The surface covered by the binder had two parts. One was a short loop running into a helix, where exposed backbone lay beside an arginine and several aliphatic side chains. The other was a long loop, rich in arginine and lysine, that led to an isoleucine and a glutamate. Both belonged to a helix-turn-helix domain-containing protein from the Terrabacteria group.

Target sequence: MTVKEAGEKWGLGIRIVTLYCTEGRIDGTVKKGNLWLIPKDAVKPEDRRRKKSPIQEEKEPAVSKDI

Starting binder, an 87-residue minibinder: SMSLRQIARALIEQAARELGENYFIVSALNYDLEVNIKEKGDKLSVDADLFRIKPDGKLEEIWYDDFTVDRNDRKAIIRKIRKSMLN

This is the structural model for those sequences.
């Protein structure tokens, strides 16, 4: 199945499924040119790098405030 | 310069304008908010992801949530995203 089909099956957006593919979180995926091919019996990944917790001001606007 | 929380609020406001769609991405600076909405009986199943776009073009997932809302209360999607992301 495609990334779009996997997203429809799992209730996920195309970008998060693509990220799972590039991180090797879906067993049996194959990349053909620019396309990810996902086995129809693949299991939805549950291991996520980030949890649903409030965002923190520590990264991109890590530009210092006036001291 | 805008803080991450200010960027997130801007993205949430943009998302509110896109609630007519079941799939959308809204952008501010180097951040994308991806929202996927699926009908599930009397509920809407929502998956939302906040990505930072790194200088090399790769995505870093910095927040996510998934939840359900009443199919008749589509605005609850925004309220839950705001609470989860900012509170």
């Amino acid at each position: 199945m495609t990334v779009k089909e996997a997203g429809e099956k799992w209730g996920l957006g195309i970008r998060i499924v693509t990220l799972y593919c590039t991180e090797g979180r879906i067993d049996g995926t194959v990349k053909k040119g620019n396309l990810w091919l996902i086995p129809k019996d693949a299991v939805k990944p549950e291991d996520r790098r980030r949890k649903k917790s409030p965002i923190q001001e520590e990264k991109e606007p890590a530009v210092s405030k006036d001291i | 310069s805008m803080s991450l929380r200010q960027i997130a609020r801007a993205l949430i406001e943009q998302a509110a304008r896109e609630l007519g769609e079941n799939y959308f991405i809204v952008s501010a600076l180097n951040y994308d908010l991806e929202v996927n909405i699926k009908e599930k009986g009397d509920k809407l199943s929502v998956d939302a992801d906040l990505f930072r776009i790194k200088p090399d073009g790769k995505l870093e997932e910095i927040w996510y949530d998934d939840f359900t809302v009443d199919r008749n209360d589509r605005k609850a999607i925004i309220r839950k995203i705001r609470k989860s992301m900012l509170n």

The binder's four-stranded sheet met the first part, with its E34 hydrogen bonding to the backbone of target I14, R15 and I16. The sheet also reached the basic loop, while the binder's two helices met target I55. All structures and outcomes here were computed, and none came from an experiment. Each variant was made from, and compared with, the best design so far, called the template.

The first variant carried S84→G in the binder's second helix, where the serine grazed target S53 and P54. It was predicted to yield a looser binder, and no reliable pose emerged. Glycine can weaken a helix, but so faint a contact offered little explanation.

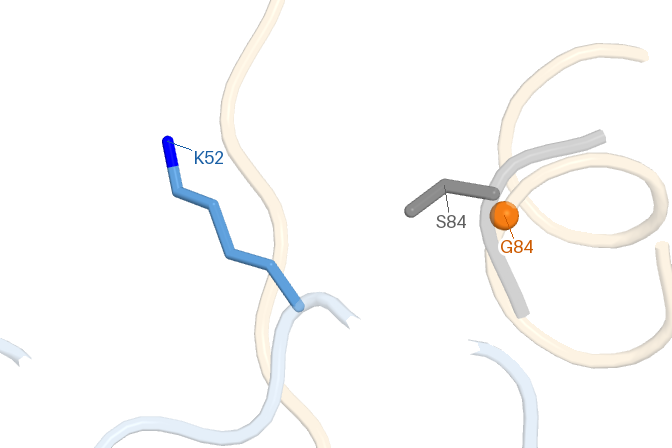
S84→G near target K52, with the old side chain in gray, the new one in orange and target residues in blue. Here and below, any dashes link polar atoms that lie close in one sampled model; a bond that most other predictions lack is treated as absent in the text.

F51→Y altered a phenylalanine in the third strand that lay against target R15 and I16. This variant fell far short of the template in predicted binding and had no dependable pose. Tyrosine adds only a hydroxyl, which may have been hard to accommodate against these side chains.

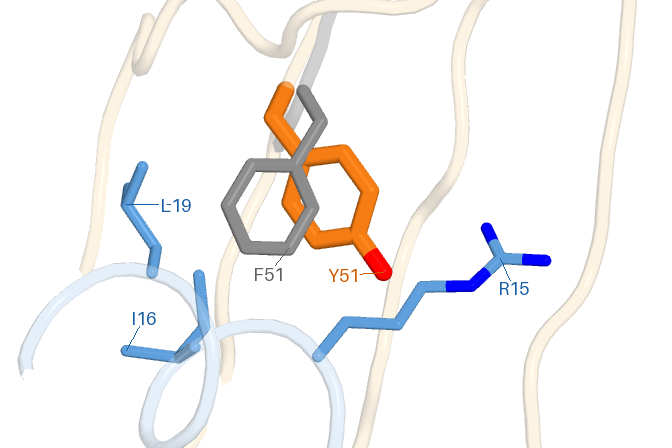
F51→Y beside target R15, I16 and L19.

K43→R changed a third-strand lysine with no lasting target contact. The modelled complex seemed just as tightly bound. The arginine also stayed clear of the target and kept the same charge.

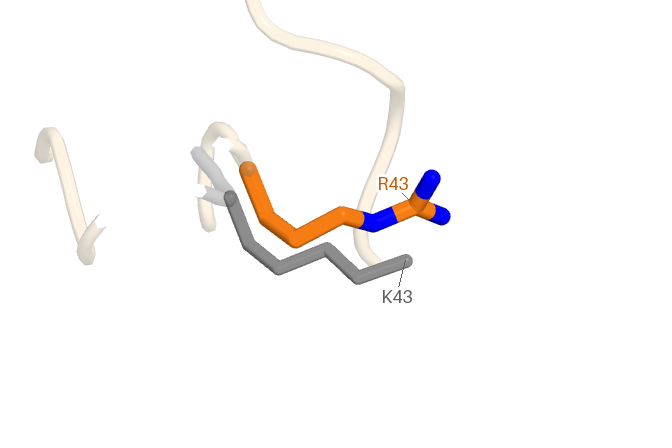
K43→R, with no target residue close enough to draw.

D32→P replaced a second-strand aspartate that formed a salt bridge with target R15. The mutation gave a weaker predicted binder that could not be placed with confidence. Proline removes both the charge and a backbone hydrogen-bond donor, so the ion pair or the strand could have suffered.

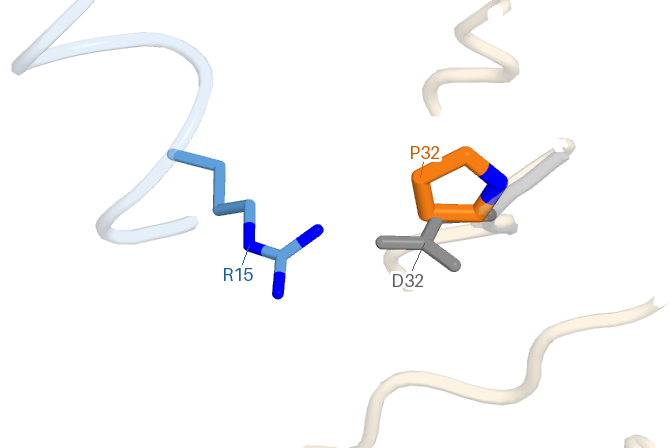
D32→P near target R15, with the variant laid onto the template's pose.

D32→E and S84→M together changed that same partner of target R15 and the serine beside target S53 and P54. The variant underperformed the template in the prediction, and its pose was uncertain. Glutamate kept the charge at a longer reach and methionine added bulk, but their effects could not be separated.

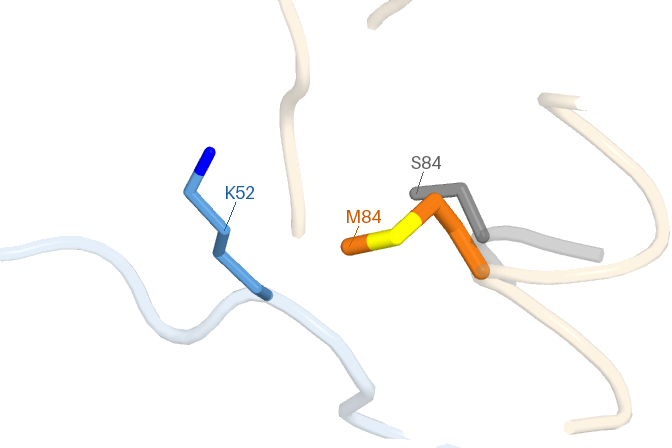
S84→M, one of the paired mutations, near target K52.

D47→E came with N87→D. The binder's D47 rested on target L12 and paired with target R48, while its terminal N87 brushed target P54. With both mutations, predicted binding seemed about as tight as before. The new residues kept the contacts with L12 and P54, but the salt bridges from binder positions 47, 49 and 61 to R48 vanished, suggesting that those particular pairs were dispensable.

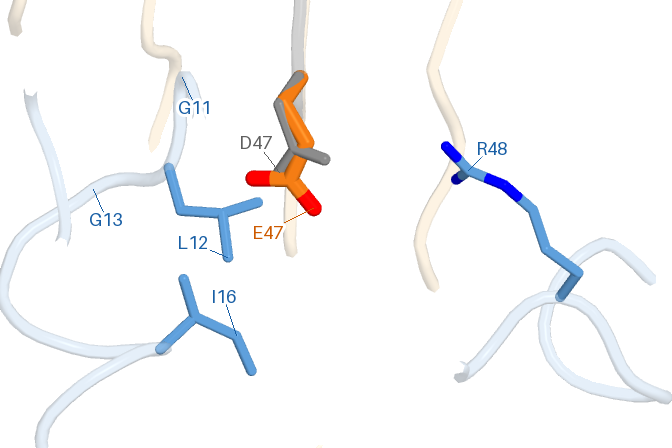
D47→E among target G11, L12, G13, I16 and R48.

F51→L exchanged the ring lying on target R15 and I16 for a branched side chain. It yielded a looser binder in the model, with no trustworthy pose. Leucine is hydrophobic too, but probably could not cover the same surface as a flat ring.

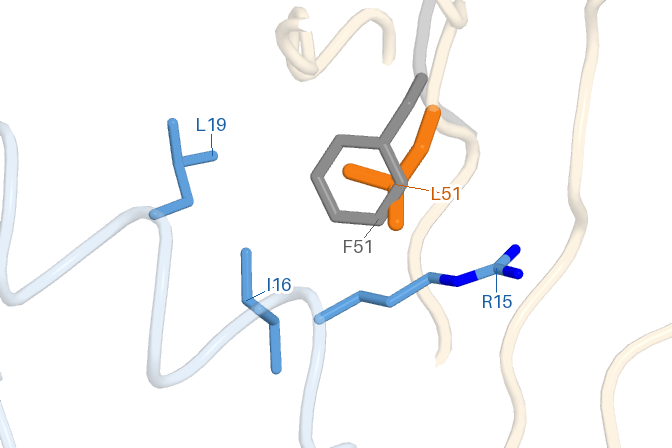
F51→L beside target R15, I16 and L19.

L4→Y and Y23→V changed a first-helix leucine touching target I55 and a first-strand tyrosine lying over target G13 and I14. The variant matched the template in predicted binding. Its Y4 still met I55, whereas V23 only skimmed G13. The pose shifted, with binder K38 finding the backbone of target G11 and binder D47 pairing with target R49, which may have offset the lost packing.

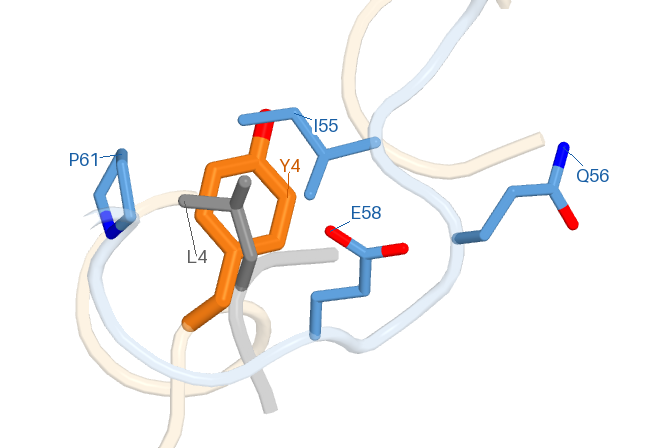
L4→Y near target I55, Q56, E58 and P61.

R5→E reversed the charge of a first-helix residue that leaned on target E57. The computed complex seemed no more or less tightly bound. In a shifted pose, E5 met target I55, binder W63 and M85 let go of it, and binder L4 and L50 picked up target P54. This stretch of the target apparently had more than one way to settle.

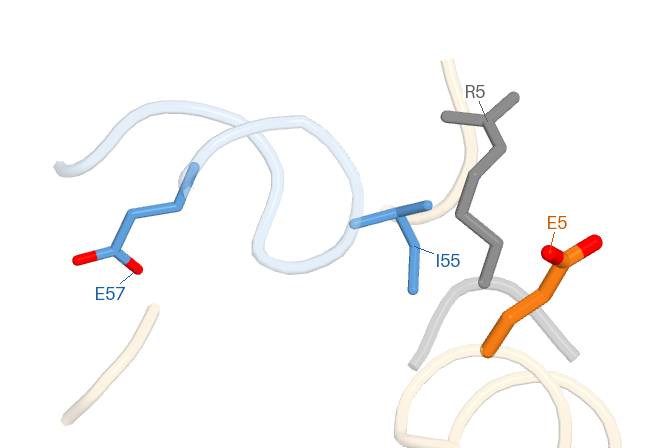
R5→E near target I55 and E57.

Y23→W and E61→Y enlarged the binder's ring over target G13 and I14 and removed a fourth-strand salt bridge to target R48. Together they gave a much looser predicted binder with no reliable pose. Crowding by either new ring was plausible, though neither was tested alone.

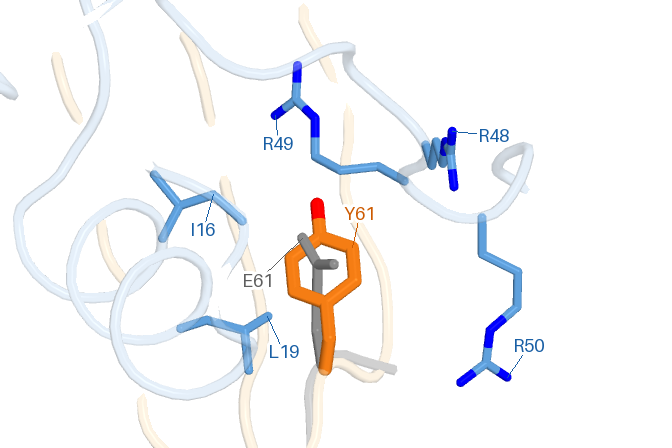
E61→Y, one of the paired mutations, near target I16, L19, R48, R49 and R50.

Y31→R replaced a second-strand tyrosine that only grazed target P61. This variant outperformed the template in predicted binding and took its place. The arginine made no persistent target contact. Elsewhere, binder F51 reached target L19 and binder E61 reached target I16, while binder L86 left target I55. The benefit was therefore probably indirect, perhaps through the seating of the sheet.

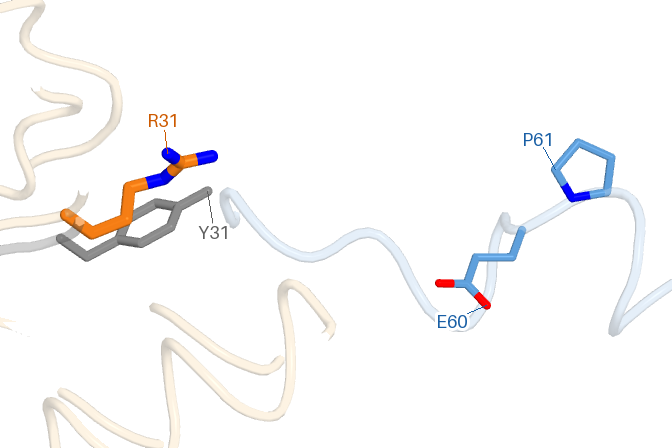
Y31→R near target E60 and P61.

L29→E, made on the new template, put a charge on a binder loop residue with no stable target contact. The modelled complex seemed far more loosely bound, and its pose was unresolved. No lost contact of the leucine accounted for this, so it may have supported the binder's own structure.

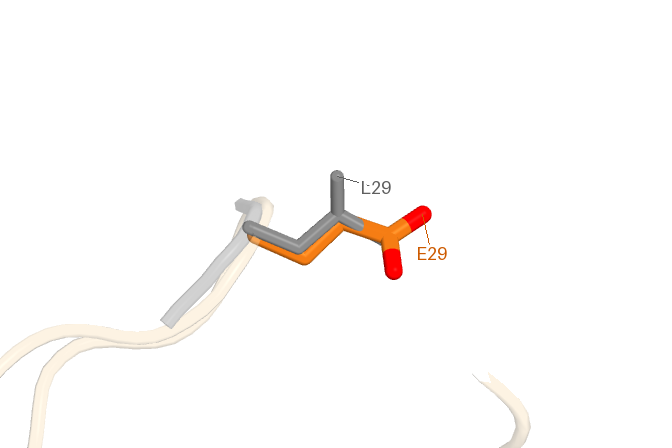
L29→E, with the variant laid onto the template's pose and no target residue close enough to draw.

L4→V and R5→W altered the binder's contact with target I55 and its neighboring salt bridge to target E57. The pair was predicted to yield a far weaker binder, and no convincing pose was found. Valine is shorter and less suited to a helix, and tryptophan is bulky and uncharged, so either could have contributed.

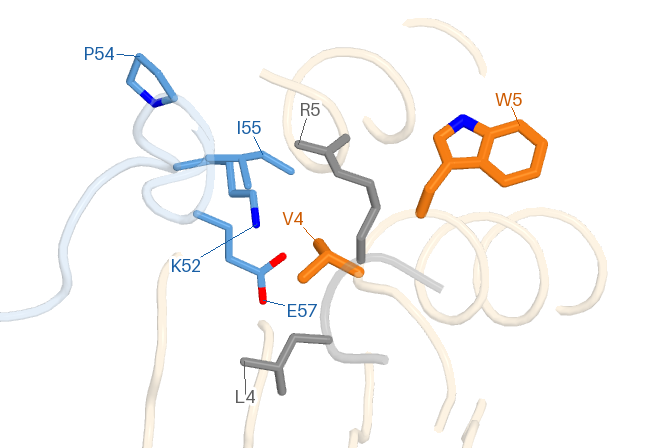
L4→V and R5→W near target K52, P54, I55 and E57.

F51→L was tried on this template, where the ring spanned target R15, I16 and L19. The variant trailed the template in predicted binding. Leucine retained only R15, and binder N36 lost its packing against target G13. This supported the inference that the ring was needed to reach across the patch.

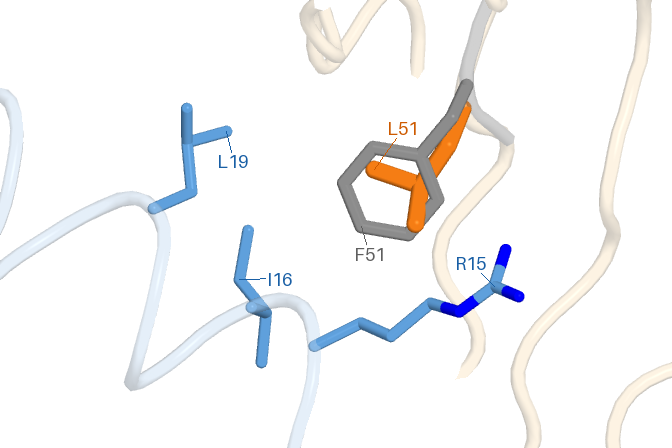
F51→L on the R31 template, beside target R15, I16 and L19.

D66→A and K83→E changed a fourth-strand aspartate that skimmed target R50 and a second-helix lysine with no regular target contact. With these mutations, the predicted complex seemed far more tightly bound, and the variant became the template. Neither new residue held on to the target. However, binder Y23 gained a hydrogen bond to the backbone of target I14, binder K38 moved from the backbone of target E8 to that of G11, and binder N36 lost packing on target L12 and G13. The new backbone bonds may have helped, but neither mutation could be credited alone.

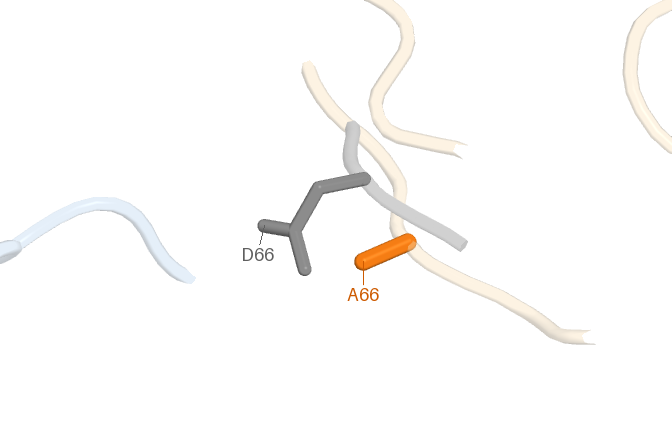
D66→A, one of the paired mutations, with no target residue close enough to draw.

S84→G was then applied to this template, whose serine lightly touched target K51 and P54. It yielded a binder predicted to be about equivalent. The glycine brushed target K52, S53 and P54. The cost seen in the starting design thus seemed to depend on the rest of the binder.

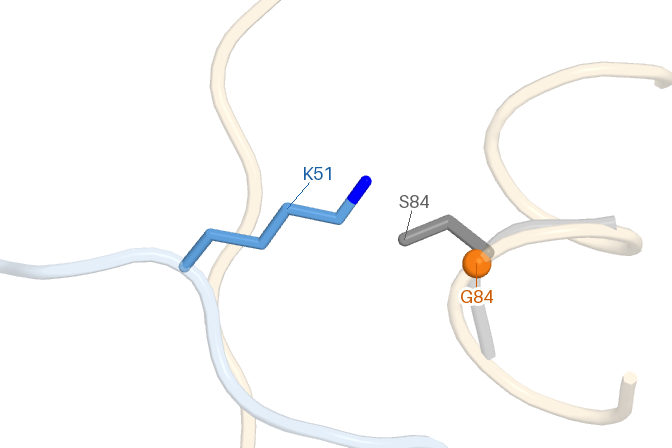
S84→G near target K51.

R31→Y and S84→G restored the original tyrosine in place of an arginine with no lasting target contact, and again removed the serine beside target K51 and P54. The variant greatly underperformed the template in the model. Its Y31 made no steady contact either, and G84 just touched P54. Since S84→G alone had been tolerated, the result pointed to the loss of R31, although the contacts did not reveal why.

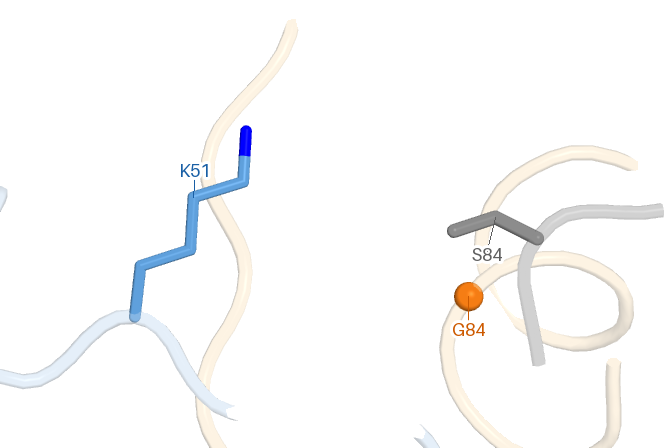
S84→G, made together with R31→Y, near target K51.

L50→I and F51→L changed adjacent third-strand residues, one grazing target I55 and the other lying on target R15 and I16. The computed complex seemed much more loosely bound. Binder I50 still grazed I55, but L51 lost I16. Binder L59 also left target R15 and binder K38 left target G11, despite added contacts from binder N36 and D65. This agreed with the earlier leucine results at position 51, while the share of L50→I remained unknown.

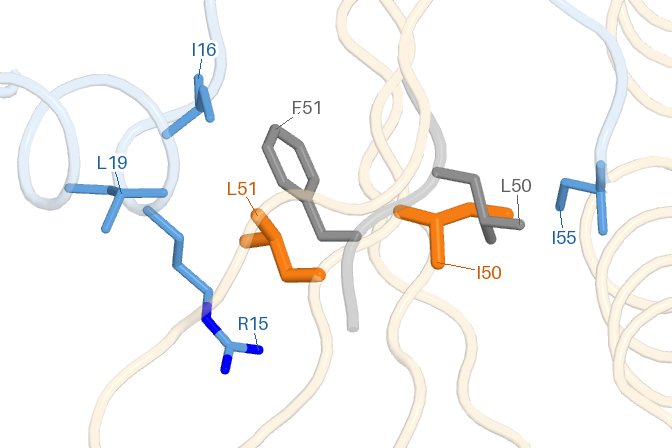
L50→I and F51→L near target R15, I16, L19 and I55.

L29→E was applied to the current template, where the leucine still had no steady target contact. It gave a far looser predicted binder. The glutamate did not engage the target, yet binder R5 slipped off target I55 and binder L59 off target T18, while binder Y64 gained target K51. An indirect disturbance of the binder again seemed the likeliest cause.

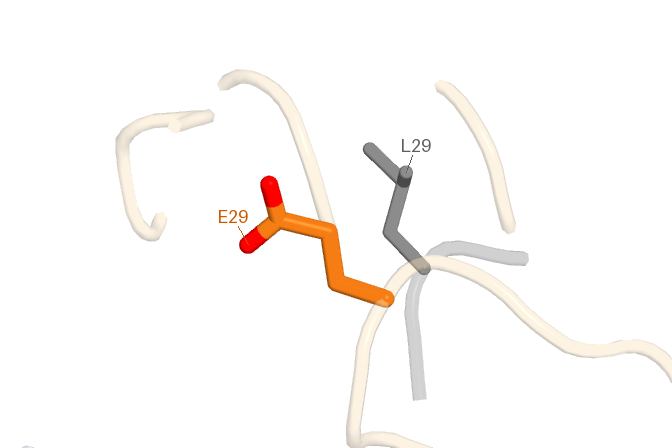
L29→E, with no target residue close enough to draw.

The best design overall carried Y31→R, D66→A and K83→E. It was predicted to bind far better than the starting design, with a confidently modelled interface.

Final sequence: SMSLRQIARALIEQAARELGENYFIVSALNRDLEVNIKEKGDKLSVDADLFRIKPDGKLEEIWYDAFTVDRNDRKAIIRKIRESMLN

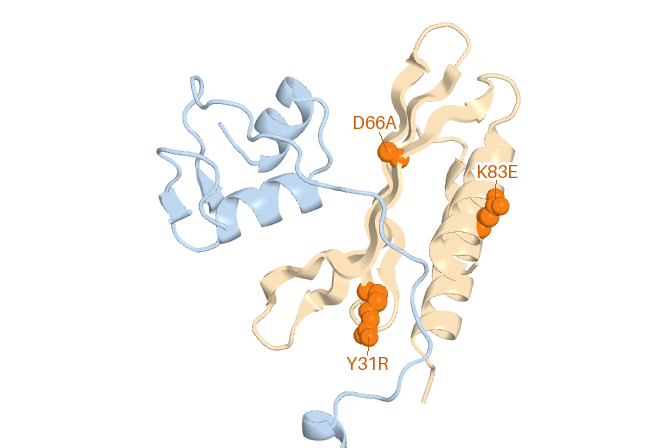
The whole final complex, with the target in pale blue, the binder in pale orange and the side chains that differ from the start as orange spheres.

The predictions favored a binder that gave target R15 and I16 a phenylalanine at position 51 and gave R15 an aspartate at position 32. Around these, the polar side chains of binder Y23, E34, N36 and K38 bonded to the target backbone from G11 to I16. Acidic binder residues at 47, 49 and 61 faced the target's basic loop, although their partners varied. Hydrophobic L4, W63, M85 and L86 of the binder gathered around target I55, with some room for rearrangement. Of these contacts, only those at 51 and 32 were shown by single mutations to matter in the models.

Away from direct contact, the predictions favored arginine over tyrosine at binder position 31, leucine at 29, and A66 together with E83. They argued against leucine or tyrosine at 51, proline at 32 and glutamate at 29, and against the pairs W23 with Y61, V4 with W5, and E32 with M84.